User: What is the target, and where does the binder sit?

Advisor: It is an Rrf2 family transcriptional regulator from Actinomycetes, possibly one domain of it. The site spans helices and adjoining loops, mixing nonpolar and charged side chains. All structures and outcomes here are computed, not measured.

User: The target sequence is MDTRFSVAVHALVLVSQAEEPDGPITSARIATSTGVNASYVRKVMAGLGQAGIVGSHPGSAGYHMLMDPRDVTLLAVHDAACGHPVHAIDMHRTPNDACVVGRHIEPVLTPMFAEAEDALRRALASRTLADCITAMRARLSPAERAELNHGGTR

The starting 65-residue minibinder is MDVEELLALSDEEFRRAMAEMGIEEYERYLRLLERYAGKRAAGRYVAFQLALARLRRERRERQER

Co-folded model of the target and the binder:
Amino acid sequence: MDTRFSVAVHALVLVSQAEEPDGPITSARIATSTGVNASYVRKVMAGLGQAGIVGSHPGSAGYHMLMDPRDVTLLAVHDAACGHPVHAIDMHRTPNDACVVGRHIEPVLTPMFAEAEDALRRALASRTLADCITAMRARLSPAERAELNHGGTR
Amino acid sequence: MDVEELLALSDEEFRRAMAEMGIEEYERYLRLLERYAGKRAAGRYVAFQLALARLRRERRERQER
Repeated sequence: MDTRFSVAVHALVLVSQAEEPDGPITSARIATSTGVNASYVRKVMAGLGQAGIVGSHPGSAGYHMLMDPRDVTLLAVHDAACGHPVHAIDMHRTPNDACVVGRHIEPVLTPMFAEAEDALRRALASRTLADCITAMRARLSPAERAELNHGGTR
Repeated sequence: MDVEELLALSDEEFRRAMAEMGIEEYERYLRLLERYAGKRAAGRYVAFQLALARLRRERRERQER
């Protein structure tokens, strides 16, 4: 898995928890909070936009949620932000078929790898953005909760 | 509309088109999009999965009790 996934979840927490007046969550604010550049953030956010998870304000003022965080699974965030399904396990492509193991290894391992990747997908699908927000807020002091409501900087 | 036309829509056009679809159309596009690659196809696939899950959840909640 790559860092687009974790950056996407981080960005969605910011976007979902900020109050609208005087504090749009822009790609620049997300870049500052995540520690990655704004161009990388825009690529991640474009994927989330194509999935209908976020939208942008008219005039490119920033991002807003298009879905209830309870409906946004971590699996959906991964697939939208990364642009592909979860893929954790690679198979080598050209085993030597002069060897009996080389001739047969792919059909042996394929269903086993599929089972392992299915377990990972189910784990990500079992959690939502709302779960992440709840876990975040449970760790915060009252002052820190107020900061979060103001996009982390007010 | 076919998948290529669907993928050519802007994000706003796509959201408007989805608002007029039902469960059968969501399921159809999910099957069709499984064979497409690229960030836009992946995003639209996710959009249909999320919409389908939401409609099924809402139906269960209406039938609650």

What does Arg15Met/Arg40Gln do to this baseline?

Advisor: Binder Arg15 touches target Leu66, and Arg40 touches target Gln50. The candidate is expected to be a weaker binder. It has no reliable placement, so neither change can be singled out.

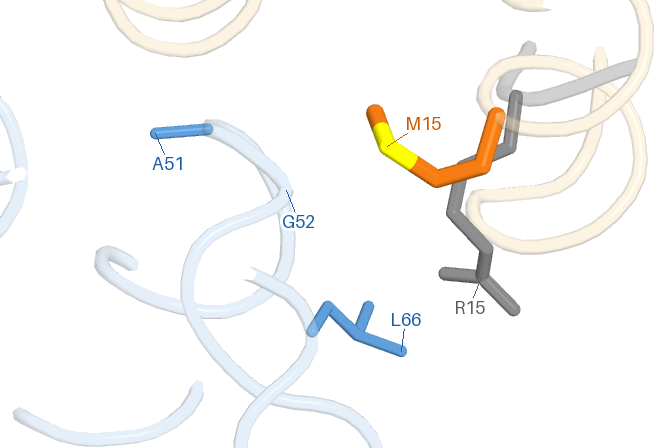
Arg15Met near target Ala51, Gly52 and Leu66, with old side chains gray, new ones orange and target residues blue. Dashes in these pictures mark polar contacts in a single prediction; the description keeps to bonds found in a majority of the models.

User: What about Ala47Met?

Advisor: Ala47, in the binder's fourth helix, rests against target Ala51. Predicted affinity increases greatly, making this the baseline. Methionine keeps that contact, while binder Gln49 gains contacts with target Leu75 and Ala76, including a hydrogen bond to the latter's backbone. The longer nonpolar side chain may seat the helix better.

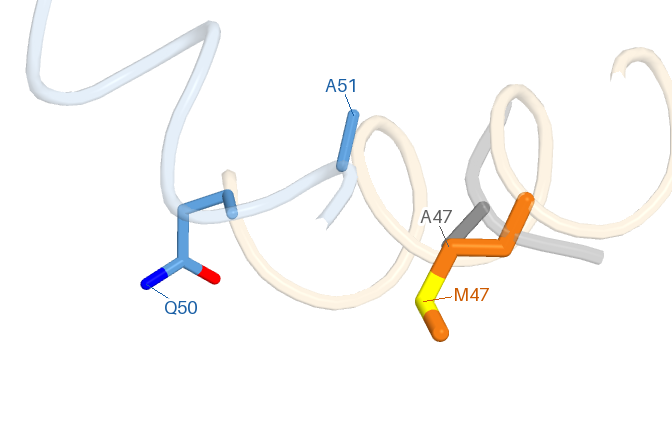
Ala47Met beside target Gln50 and Ala51.

User: And Met18Leu/Leu50Ile?

Advisor: Binder Met18 has no lasting target contact, while Leu50 lies against target Ile53, Met67, Val72 and Ala76. The pair is predicted to destabilize the complex greatly. Ile50 trades target Val72 for Asp71, and Leu18 stays out of contact. These small differences do not explain the loss.

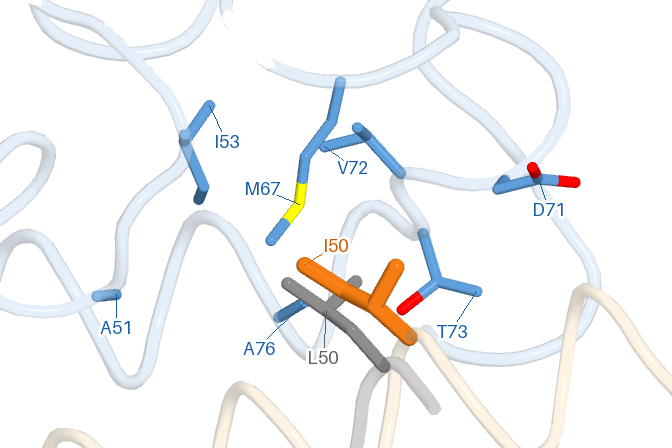
Leu50Ile among target Ile53, Met67, Asp71, Val72 and Ala76.

User: How does Arg40Tyr/Arg54His fare?

Advisor: Binder Arg40 grazes target Gln50, and Arg54 leans on target Asp71. Predicted affinity decreases sharply. Tyr40 finds no steady partner, and although His54 hydrogen-bonds to Asp71, binder Gln49 loses target Ala76. Less positive charge beside the aspartate may contribute.

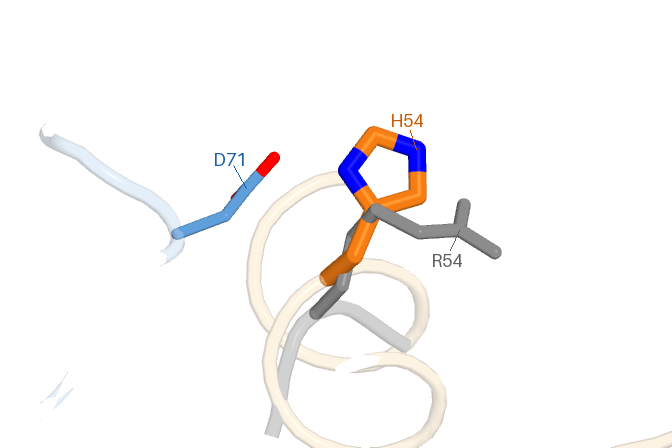
Arg54His beside target Asp71.

User: What if the pair is Arg40Tyr/Ala53Asn?

Advisor: Like Arg40, binder Ala53 makes only light contact, in its case with target Thr73. This is expected to be a much weaker binder. Tyr40 reaches target Pro85 and Asn53 hydrogen-bonds to the target Asp71 backbone, but binder Gln49 loses target Leu75 and Ala76. Both Tyr40 candidates disturb Gln49, suggesting a shifted helix, though neither isolates the tyrosine.

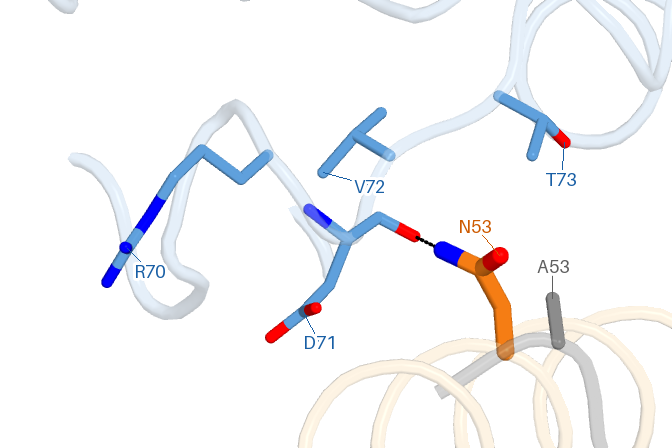
Ala53Asn near target Asp71 and Thr73.

User: What happens with Gly43Ala/Arg57Lys?

Advisor: Binder Gly43 skims target Gln50 and Ala51, and Arg57 forms a salt bridge with target Asp71. Predicted affinity is essentially unchanged, so the baseline stays. Ala43 settles against Gln50, and lysine, also long and positive, preserves the bridge.

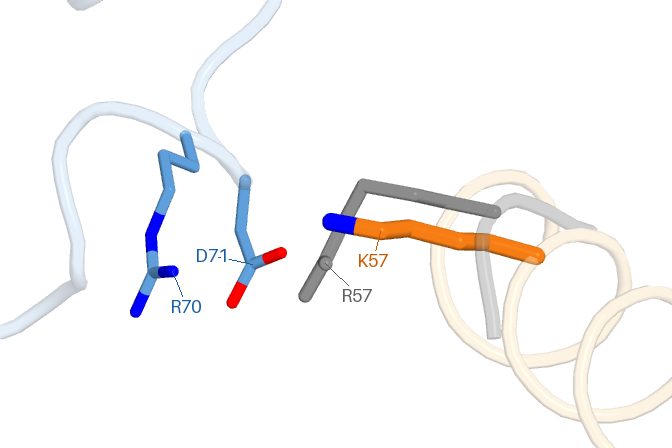
Arg57Lys near target Arg70 and Asp71.

User: And Glu34Met/Ala42Asn?

Advisor: Glu34, in the binder's third helix, has no regular partner, and Ala42 touches target Gly83. Together the changes are predicted to stabilize the complex, and both carry forward. Met34 meets target Pro85 and Arg121, while Asn42 keeps Gly83 and hydrogen-bonds to the target Asp79 backbone. Binder Arg57 also touches target Arg70, which gains a salt bridge with binder Glu61. Added nonpolar contact and polar pairing could both help.

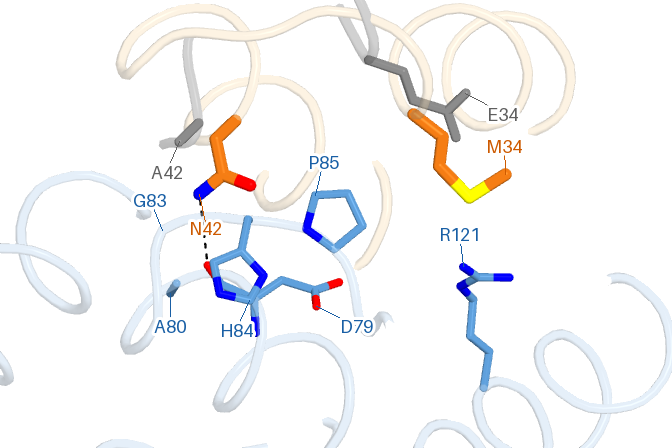
Ala42Asn and Glu34Met near target Asp79, Gly83, Pro85 and Arg121.

User: What does Arg54His/Arg57Gln do?

Advisor: Both binder arginines contact target Asp71, Arg57 through a salt bridge despite the like charge of target Arg70 nearby. Predicted affinity decreases steeply, and no dependable binding arrangement emerges. Removing both positive charges probably leaves the aspartate poorly matched.

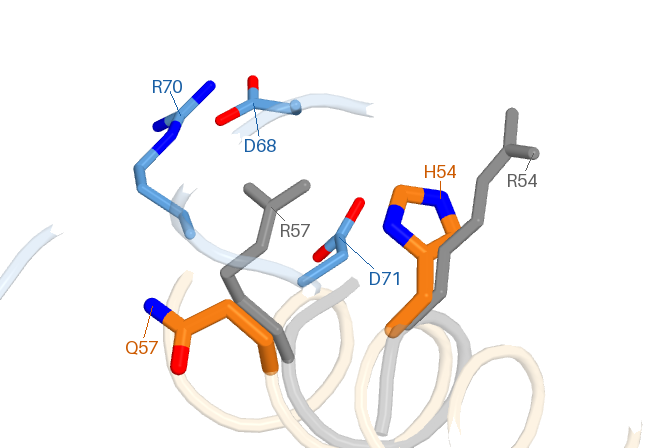
Arg57Gln and Arg54His near target Asp68, Arg70 and Asp71, overlaid on the baseline's pose.

User: How about Val46Met/Arg54Phe?

Advisor: Binder Val46 nestles among target Ala51, Ala76, Asp79 and Ala80, while Arg54 adjoins target Asp71. A much weaker binder is expected, with its position uncertain. Methionine may crowd valine's niche, and phenylalanine offers the aspartate no countercharge.

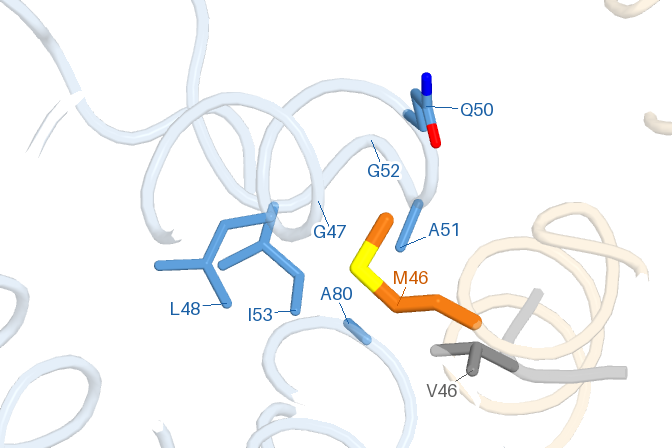
Val46Met near target Ala51, Ile53 and Ala80, overlaid on the baseline's pose.

User: And Met47Ile/Arg57His?

Advisor: Binder Met47 covers target Ala51, and Arg57 pairs with target Asp71. These changes are predicted to destabilize the complex severely, again without a trustworthy placement. Branched isoleucine may not reproduce methionine's fit, and histidine is shorter than arginine and mostly uncharged.

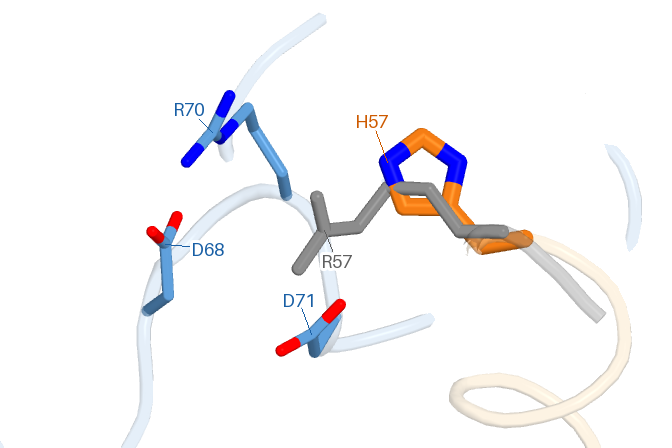
Arg57His near target Asp68, Arg70 and Asp71.

User: What comes of Asn42Tyr/Arg57Lys?

Advisor: Binder Asn42 bonds to the target Asp79 backbone, and Arg57 bridges to target Asp71. Predicted affinity decreases greatly. Tyr42 touches target Asp79, Gly83 and His84 without the hydrogen bond, and binder Arg54 takes over the bridge from Lys57. Binder Met34, Tyr45 and Glu61 lose target Arg121, Pro85 and Arg70, respectively. Lysine is tolerated in an earlier candidate, so tyrosine's bulk is a suspect, though the baseline differs.

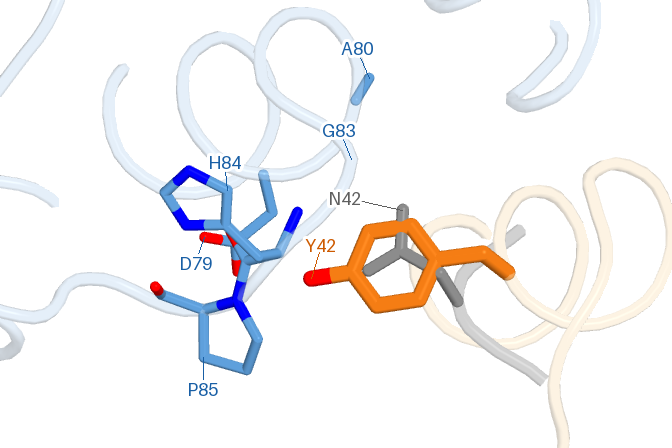
Asn42Tyr near target Asp79, Gly83, His84 and Pro85.

User: What about Val46Ile/Arg57His?

Advisor: Binder Val46 occupies the target's alanine-lined niche, and Arg57 contacts target Arg70 and Asp71. This candidate is expected to be a far weaker binder. Ile46 loses target Ala76, His57 has no steady contact, and binder Leu50 and Glu61 lose target Ile53 and Arg70, respectively. Binder Arg54 bridges to Asp71, apparently without compensating. Crowding and lost reach are both plausible causes.

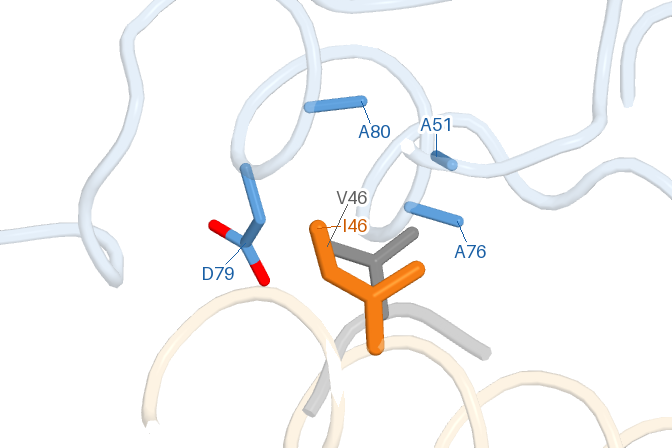
Val46Ile among target Ala51, Ala76, Asp79 and Ala80.

User: And Lys39Glu/Tyr45Phe?

Advisor: Binder Lys39 brushes target Gln50, and Tyr45 lies against target Asp79 and Pro85. Predicted affinity decreases. The new residues keep the same partners, so contacts do not reveal whether the charge reversal or the missing hydroxyl matters.

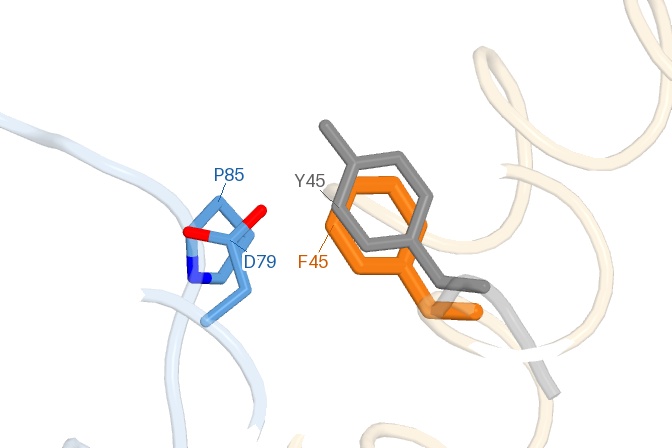
Tyr45Phe beside target Asp79 and Pro85.

User: How does Leu50Ile/Ala53Thr fare?

Advisor: Binder Leu50 contacts target Ile53, Met67 and Ala76, while Ala53 only grazes target Asp71 and Thr73. The pair is predicted to stabilize the complex and joins the baseline. Ile50 adds Asp71, and Thr53 meets both its neighbors more fully, although binder Gln49 loses its bond to the Ala76 backbone. Threonine may fill a small gap. Leu50Ile also appears in a candidate with much lower predicted affinity, so context seems to matter.

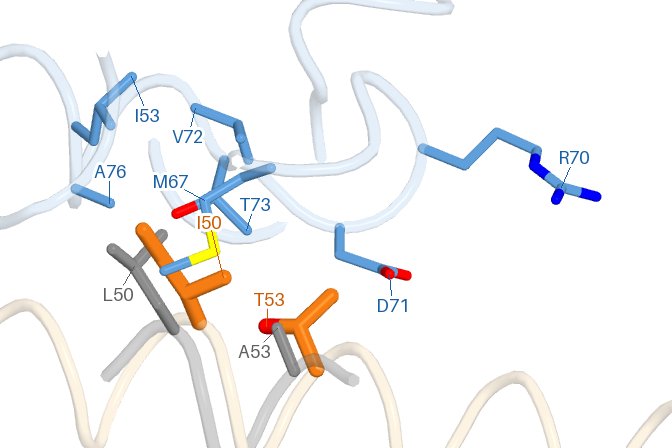
Leu50Ile and Ala53Thr near target Ile53, Met67, Asp71, Thr73 and Ala76.

User: What does Tyr26Leu/Gly43Ala do?

Advisor: Binder Tyr26 has no persistent target contact, and Gly43 lightly touches target Gln50 and Ala51. A stronger binder is expected, and both changes are kept. Leu26 remains out of contact, while Ala43 rests on Gln50 and binder Lys39 leaves it. Alanine may steady the helix, but it brings no net gain alongside Arg57Lys, so the credit is uncertain.

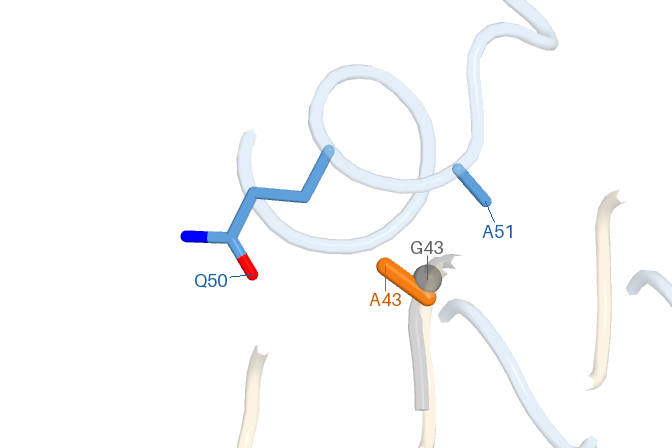
Gly43Ala beside target Gln50 and Ala51.

User: And Arg56Lys?

Advisor: Binder Arg56 has no consistent target partner. Predicted affinity stays about level, and the baseline stands. Lysine finds no partner either and keeps the charge, which likely explains the indifference.

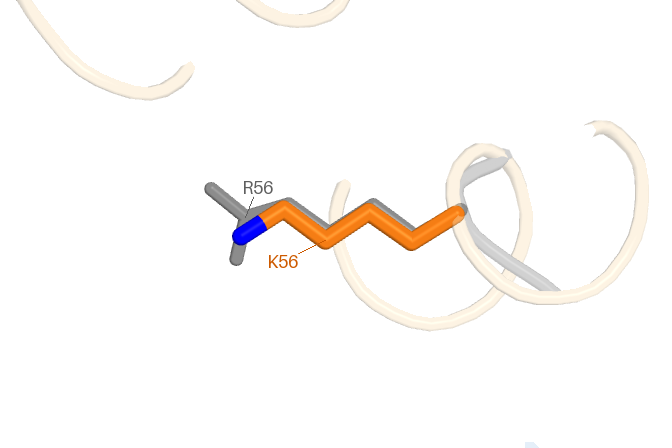
Arg56Lys, with no target residue close enough to draw.

User: Which design is best overall?

Advisor: The one carrying Tyr26Leu/Glu34Met/Ala42Asn/Gly43Ala/Ala47Met/Leu50Ile/Ala53Thr. Its interface is confidently modelled, and it is expected to be a much stronger binder than the start.

Its sequence is MDVEELLALSDEEFRRAMAEMGIEELERYLRLLMRYAGKRANARYVMFQIALTRLRRERRERQER

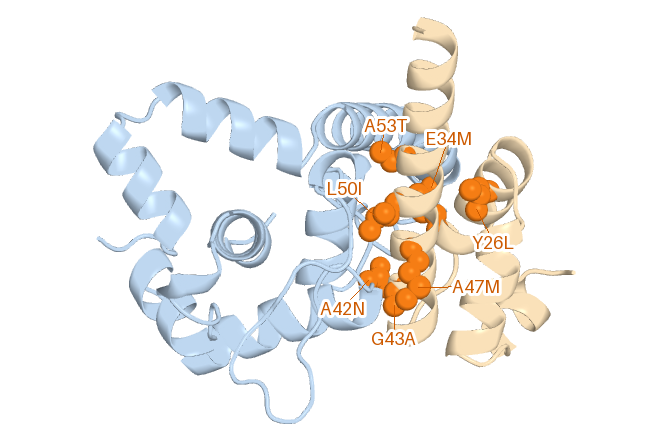
The final complex, with the target pale blue, the binder pale orange and side chains differing from the start as orange spheres.

User: What does this target want from a binder?

Advisor: The predictions favor a fourth helix with a nonpolar center: compact Val46 among target Ala51, Ala76 and Ala80, flexible Met47 over Ala51, and Ile50 against target Ile53 and Met67. Only Met47's benefit is isolated by a single change.

Around that center, they favor small side chains, with binder Ala43 at target Gln50 and Thr53 at target Asp71 and Thr73. Binder Asn42 and Gln49 supply hydrogen bonds to target Asp79, while Met34 and Tyr45 cover target Pro85. At the charged end, they favor long, positive side chains at binder positions 54 and 57 beside target Asp71, with Glu61 facing target Arg70.

Judging from paired changes, the predictions disfavor enlarging binder Val46, placing tyrosine at 40 or 42, and removing the charge at 54 or 57. They also discourage gaining a contact at the cost of established ones nearby.